# Side-chain changes in a minibinder for an archaeal VapC toxin

The target is an archaeal VapC family toxin from a type II toxin-antitoxin system.

Target sequence: MKNIYLDTNAFYFFFFEHSEYTRGIKKVFEKMQEGEYKGITNCLTLDELAYVILMRLIERKYRKHPMKVLRESRSVILEFVSDIQEIFDVVFSFDNLEIMGADENIVGLIPIVMDENLLLPRDCIHLRTMLDCDCDLILSTDADFDHIKDIKRLKPEEI

Starting binder: RKMSEKEWERVKEMIESVVEIVARGLLKRGLSLEELKEAVRYHAKKILRLYDLDDDEDSEAYKTVIAMFIIALSELGDYTIEELEN

All structures and binding outcomes here are computational predictions, not assay results.

## 1. I21E/Y51Q

This variant greatly reduces predicted binding relative to the starting design, and no reliable complex emerges. In the original, binder Ile21 rests against target Gln33, Val90, Ser93 and Phe94, while binder Tyr51 packs against target Phe15 and hydrogen-bonds to its backbone. Putting a charge in a largely nonpolar patch and removing an aromatic ring could each be costly.

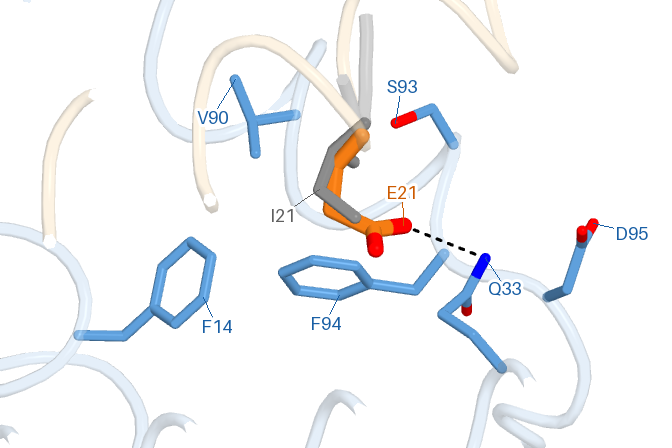
I21E near target Gln33, Val90, Ser93 and Phe94, with the old side chain gray, the new one orange and target residues blue. In every panel, a dashed line is a polar contact in that particular model; some don't hold up in repeat predictions, and the text doesn't count them.

## 2. R10N/L50K

Modelled with the target, R10N/L50K appears a much weaker binder, with no dependable pose. Asparagine cannot reproduce the salt bridge from binder Arg10 to target Glu17. Lysine brings a charge to where binder Leu50 touches target Phe16 and Ile87, close to the positive Arg60.

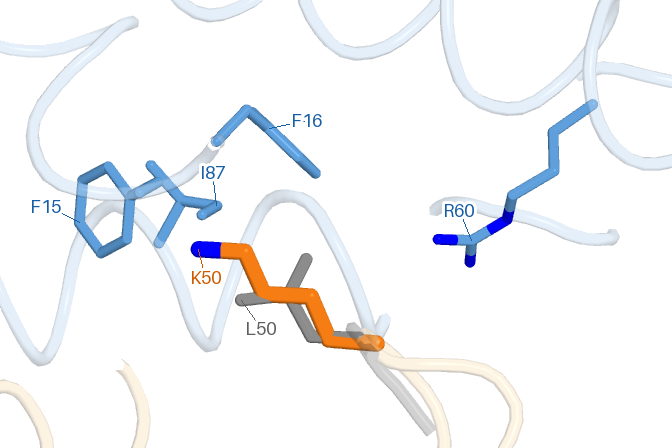
L50K superimposed on the earlier pose, beside target Phe15, Phe16, Arg60 and Ile87.

## 3. R24W/I47R

For predicted binding, R24W/I47R is very harmful, leaving the binder's placement uncertain. Tryptophan gives up the salt bridge between binder Arg24 and target Asp95. Binder Ile47 only grazes target Glu86, so arginine there might seem a useful charge partner, but the pair shows no such benefit.

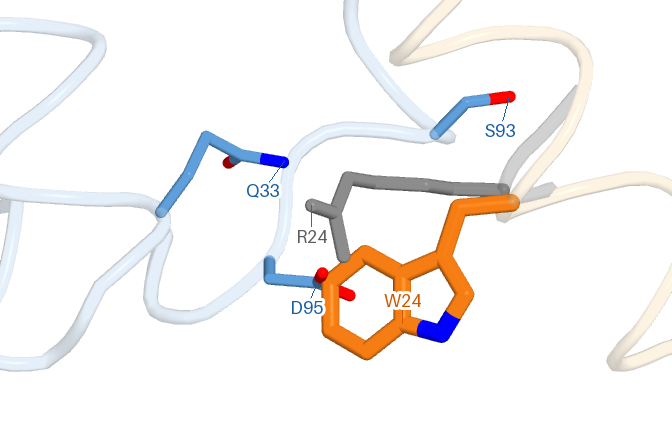
R24W superimposed on the earlier pose, near target Gln33, Ser93 and Asp95.

## 4. E13D/K28L

Following E13D/K28L, predicted binding is sharply reduced. Binder residue 13 keeps its backbone hydrogen bond to target Lys26. Binder Leu28, however, merely brushes target Asp95, with which lysine forms a salt bridge. The lost charge pair is the likelier cause, although neither change is tested alone.

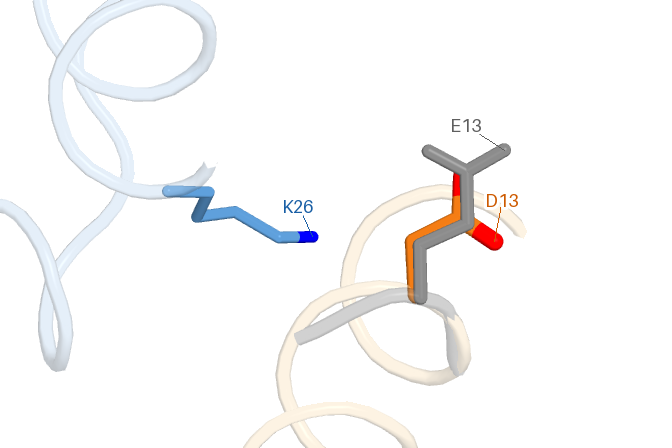
E13D beside target Lys26.

## 5. R10N/Y51F

Predicted affinity following R10N/Y51F turns out far lower, without a credible pose. The binder again loses the arginine that pairs with target Glu17. Phenylalanine preserves the ring at binder position 51 but lacks the hydroxyl needed to hydrogen-bond to the backbone of target Phe15. Either polar interaction may be important.

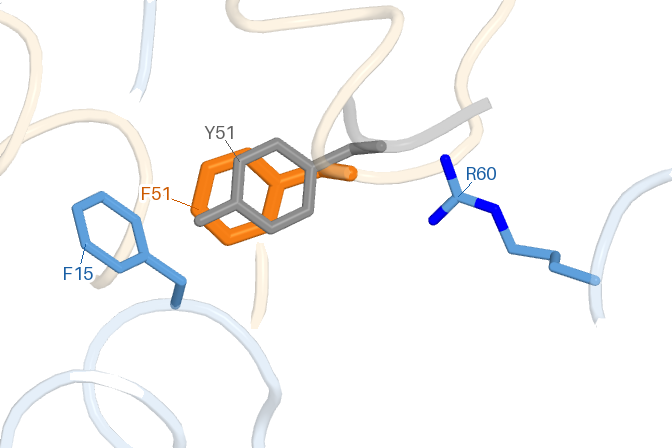
Y51F near target Phe15 and Arg60.

## 6. G25L/K46R

This variant cuts predicted binding severely and yields no trustworthy complex. Binder Gly25 lies just within reach of target Ser93, so leucine may crowd the interface. Arginine retains the charge of binder Lys46, which packs against target Glu86, and looks the milder change.

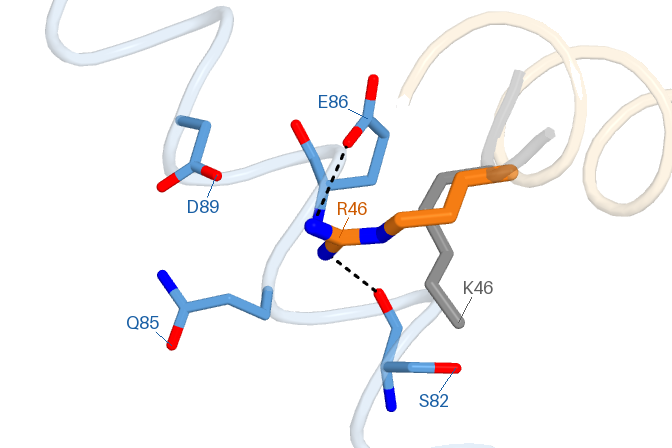
K46R near target Ser82, Gln85, Glu86 and Asp89.

## 7. I21S/L50I

In the model, I21S/L50I seems a far weaker binder, with no settled orientation. Serine at binder position 21 offers little surface to target Val90 and Phe94. Isoleucine keeps binder position 50 hydrophobic, but branches nearer the backbone and may fit differently against target Phe16 and Ile87.

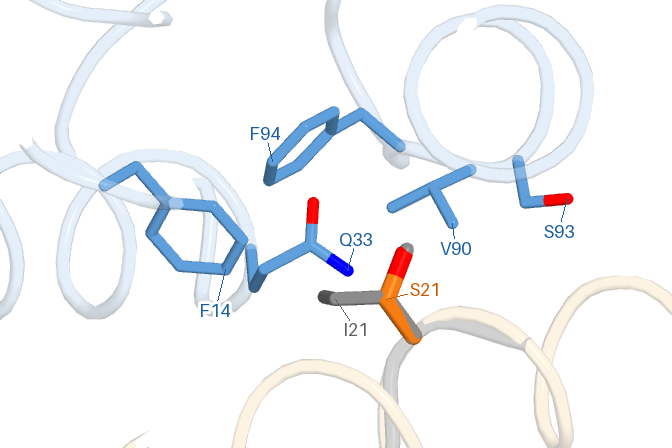
I21S superimposed on the earlier pose, near target Phe14, Gln33, Val90, Ser93 and Phe94.

## 8. I21V/A39Q

For predicted binding, I21V/A39Q is beneficial, and it becomes the best design so far. Binder Val21 still packs against target Val90, Ser93 and Phe94, though no longer Gln33. Binder residue 39 has no consistent target contact before or after, and the backbone hydrogen bond from binder Arg49 to target Arg60 disappears. These contacts do not explain the gain. Valine may sit more comfortably, or glutamine may help the binder's second helix.

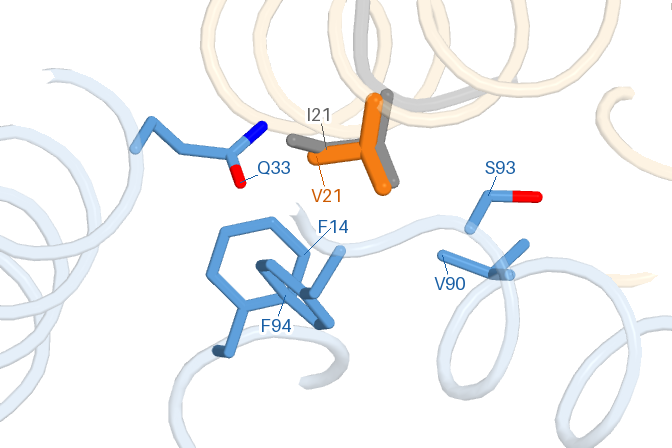
I21V among target Phe14, Gln33, Val90, Ser93 and Phe94.

## 9. V18W/H43N

Following V18W/H43N, predicted binding falls far below that of the best design so far, and the pose is unresolved. Binder Val18 fits against target Phe15 and Val90, where tryptophan is probably too large. Binder His43 hydrogen-bonds to target Glu86 and packs against Glu86 and Asp89, contacts that the shorter asparagine may not sustain.

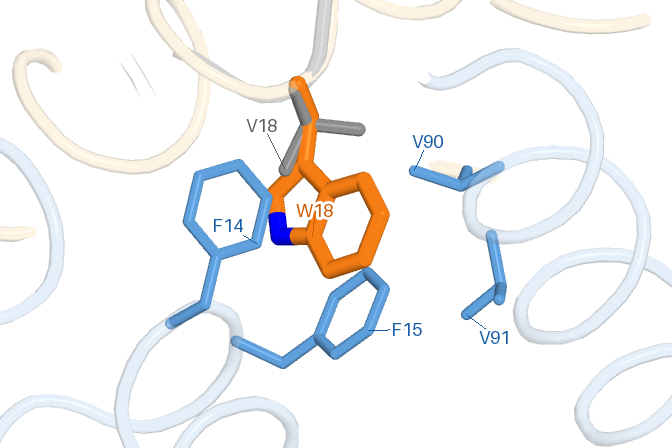
V18W superimposed on the earlier pose, near target Phe14, Phe15, Val90 and Val91.

## 10. R49Q/D52Q

Predicted affinity following R49Q/D52Q turns out lower. Binder Arg49 forms a salt bridge with target Asp83 and a hydrogen bond to the backbone of Glu79, and glutamine loses both. In the binder's adjoining loop, Gln52 adds a hydrogen bond to target Arg60, apparently too little to compensate.

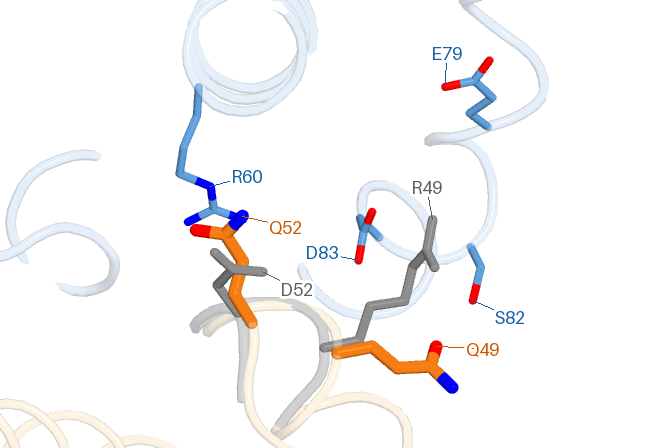
R49Q/D52Q near target Arg60, Glu79, Ser82 and Asp83.

## 11. M14Y/V21T

This variant lowers predicted binding substantially. Binder Tyr14 forms hydrogen bonds with target Glu17 and Lys26 but abandons methionine's packing against Phe15 and Phe16. Binder Thr21 keeps its contacts with target Val90, Ser93 and Phe94 and adds a hydrogen bond to Gln33, while binder Glu13 loses its bond to target Lys26. New polar contacts seem a poor exchange for covering hydrophobic surface.

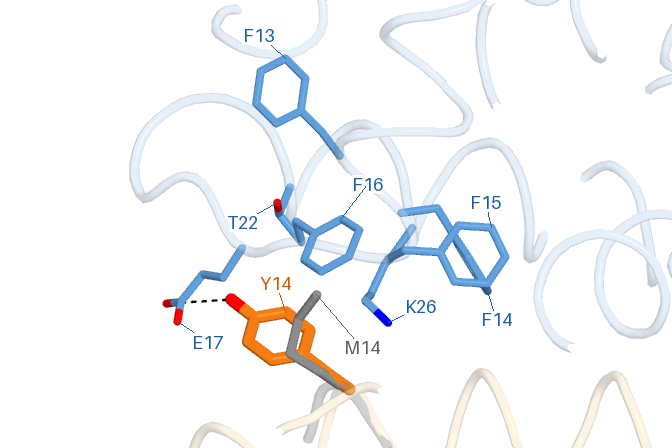
M14Y beside target Phe15, Phe16, Glu17, Thr22 and Lys26.

## 12. K28R/K46G

Modelled in the complex, K28R/K46G appears a stronger binder and becomes the best design so far, retaining I21V/A39Q. Binder Arg28 keeps the salt bridge to target Asp95 and adds a hydrogen bond to the backbone of Ser93, as its long, forked side chain allows. Binder Gly46 has little contact with target Glu86.

Elsewhere, binder Val18 and Val22 gain packing against target Phe14 and Val90, respectively, and binder Arg49 recovers its backbone bond to target Arg60. The helices may settle closer to the target, but the credit cannot be divided between the changes.

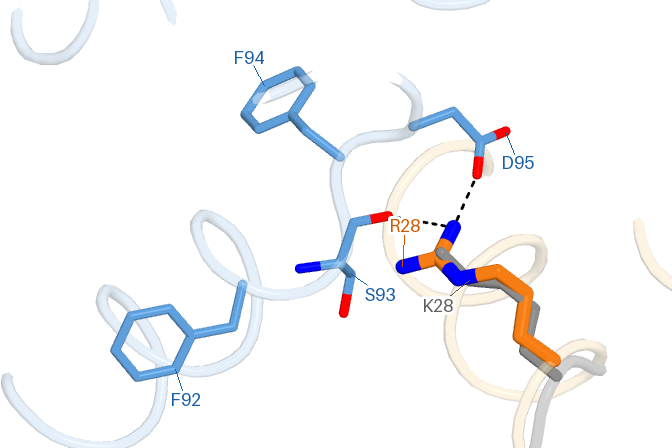
K28R beside target Phe92, Ser93, Phe94 and Asp95.

## 13. V21N/Y51W

For predicted binding, V21N/Y51W is strongly detrimental, and no convincing pose remains. Asparagine puts a polar amide where binder Val21 now meets target Phe14, Val90, Ser93 and Phe94. Tryptophan at binder position 51 is bulkier than tyrosine and lacks its hydroxyl, so it may disturb the fit at target Phe15.

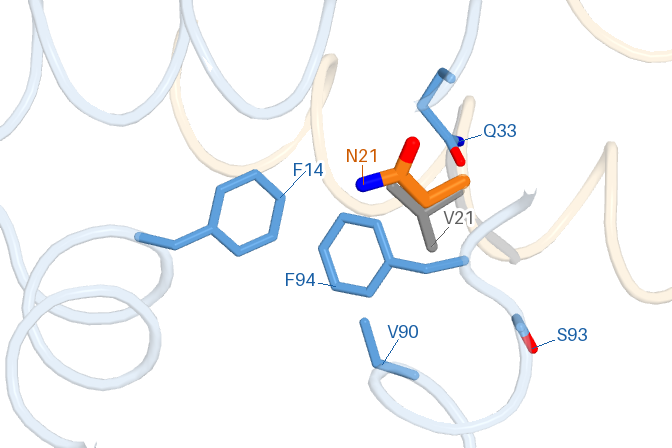
V21N superimposed on the earlier pose, near target Phe14, Gln33, Val90, Ser93 and Phe94.

## 14. E13F/G46L

Following E13F/G46L, predicted binding is reduced. Both side chains add packing, binder Phe13 against target Lys26 and binder Leu46 against target Ser82 and Glu86. Binder Arg49 also regains its bond to the backbone of target Glu79. However, binder Val22 and Leu50 lose contact with target Val90 and Phe15, respectively. Bulk against polar residues may shift the binder away from more valuable hydrophobic contacts.

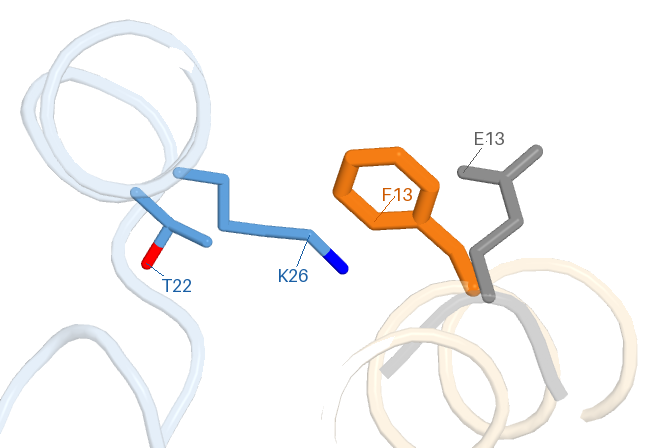
E13F near target Thr22 and Lys26.

## 15. R1Q/D52Y

Predicted affinity following R1Q/D52Y turns out lower. Binder residue 1 has no lasting target contact in either form. Binder Tyr52 still touches target Arg60 and now reaches Leu57, packing against it and hydrogen-bonding to its backbone. Yet the backbones of binder Arg49 and Leu50 both lose their hydrogen bonds to target Arg60, which may outweigh that gain.

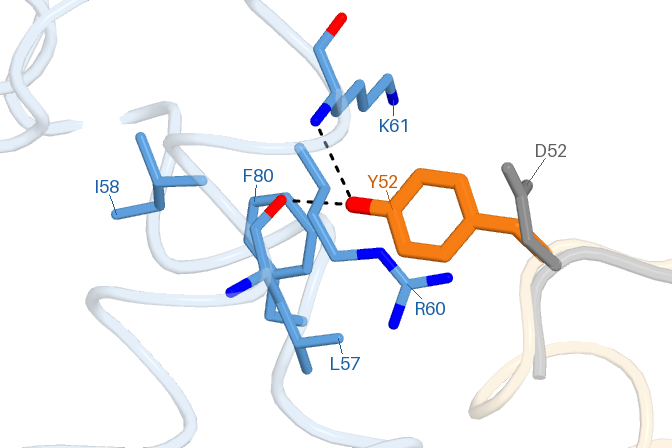
D52Y near target Leu57, Ile58, Arg60, Lys61 and Phe80.

## The final design and what the target favors

The best design overall is variant 12, carrying I21V/K28R/A39Q/K46G. Its interface is modelled with confidence, and it is predicted to bind far better than the starting design.

Final binder: RKMSEKEWERVKEMIESVVEVVARGLLRRGLSLEELKEQVRYHAKGILRLYDLDDDEDSEAYKTVIAMFIIALSELGDYTIEELEN

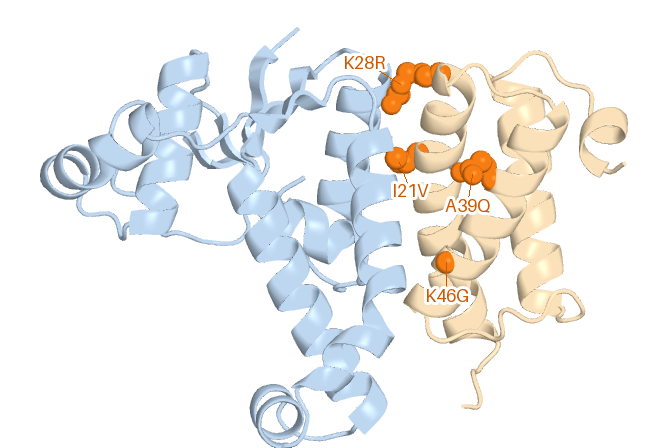
The final complex, with the target pale blue, the binder pale orange and side chains that differ from the start as orange spheres.

Because every variant pairs two changes, preferences at single positions remain inferences. The predictions favor a hydrophobic center, with binder Met14, Val18, Val21, Val22 and Leu50 covering target Phe14, Phe15, Phe16, Ile87, Val90 and Phe94. Position 21 appears to need a compact nonpolar side chain, since every variant with a polar or charged residue there fares much worse. Binder Tyr51 supplies both a ring and a hydroxyl to target Phe15, and no variant replacing it keeps a reliable pose.

Around this center, the predictions favor positive side chains facing the target's acidic ones: binder Arg10 with Glu17, Arg24 and Arg28 with Asp95, and Arg49 with Asp83. They also support keeping binder His43 against target Glu86, and Asp52 beside the binder backbone that bonds to target Arg60.

The predictions argue against removing these charge pairs, adding bulk at binder positions 18, 25 or 46, and gaining peripheral contacts at the expense of central packing or backbone hydrogen bonds.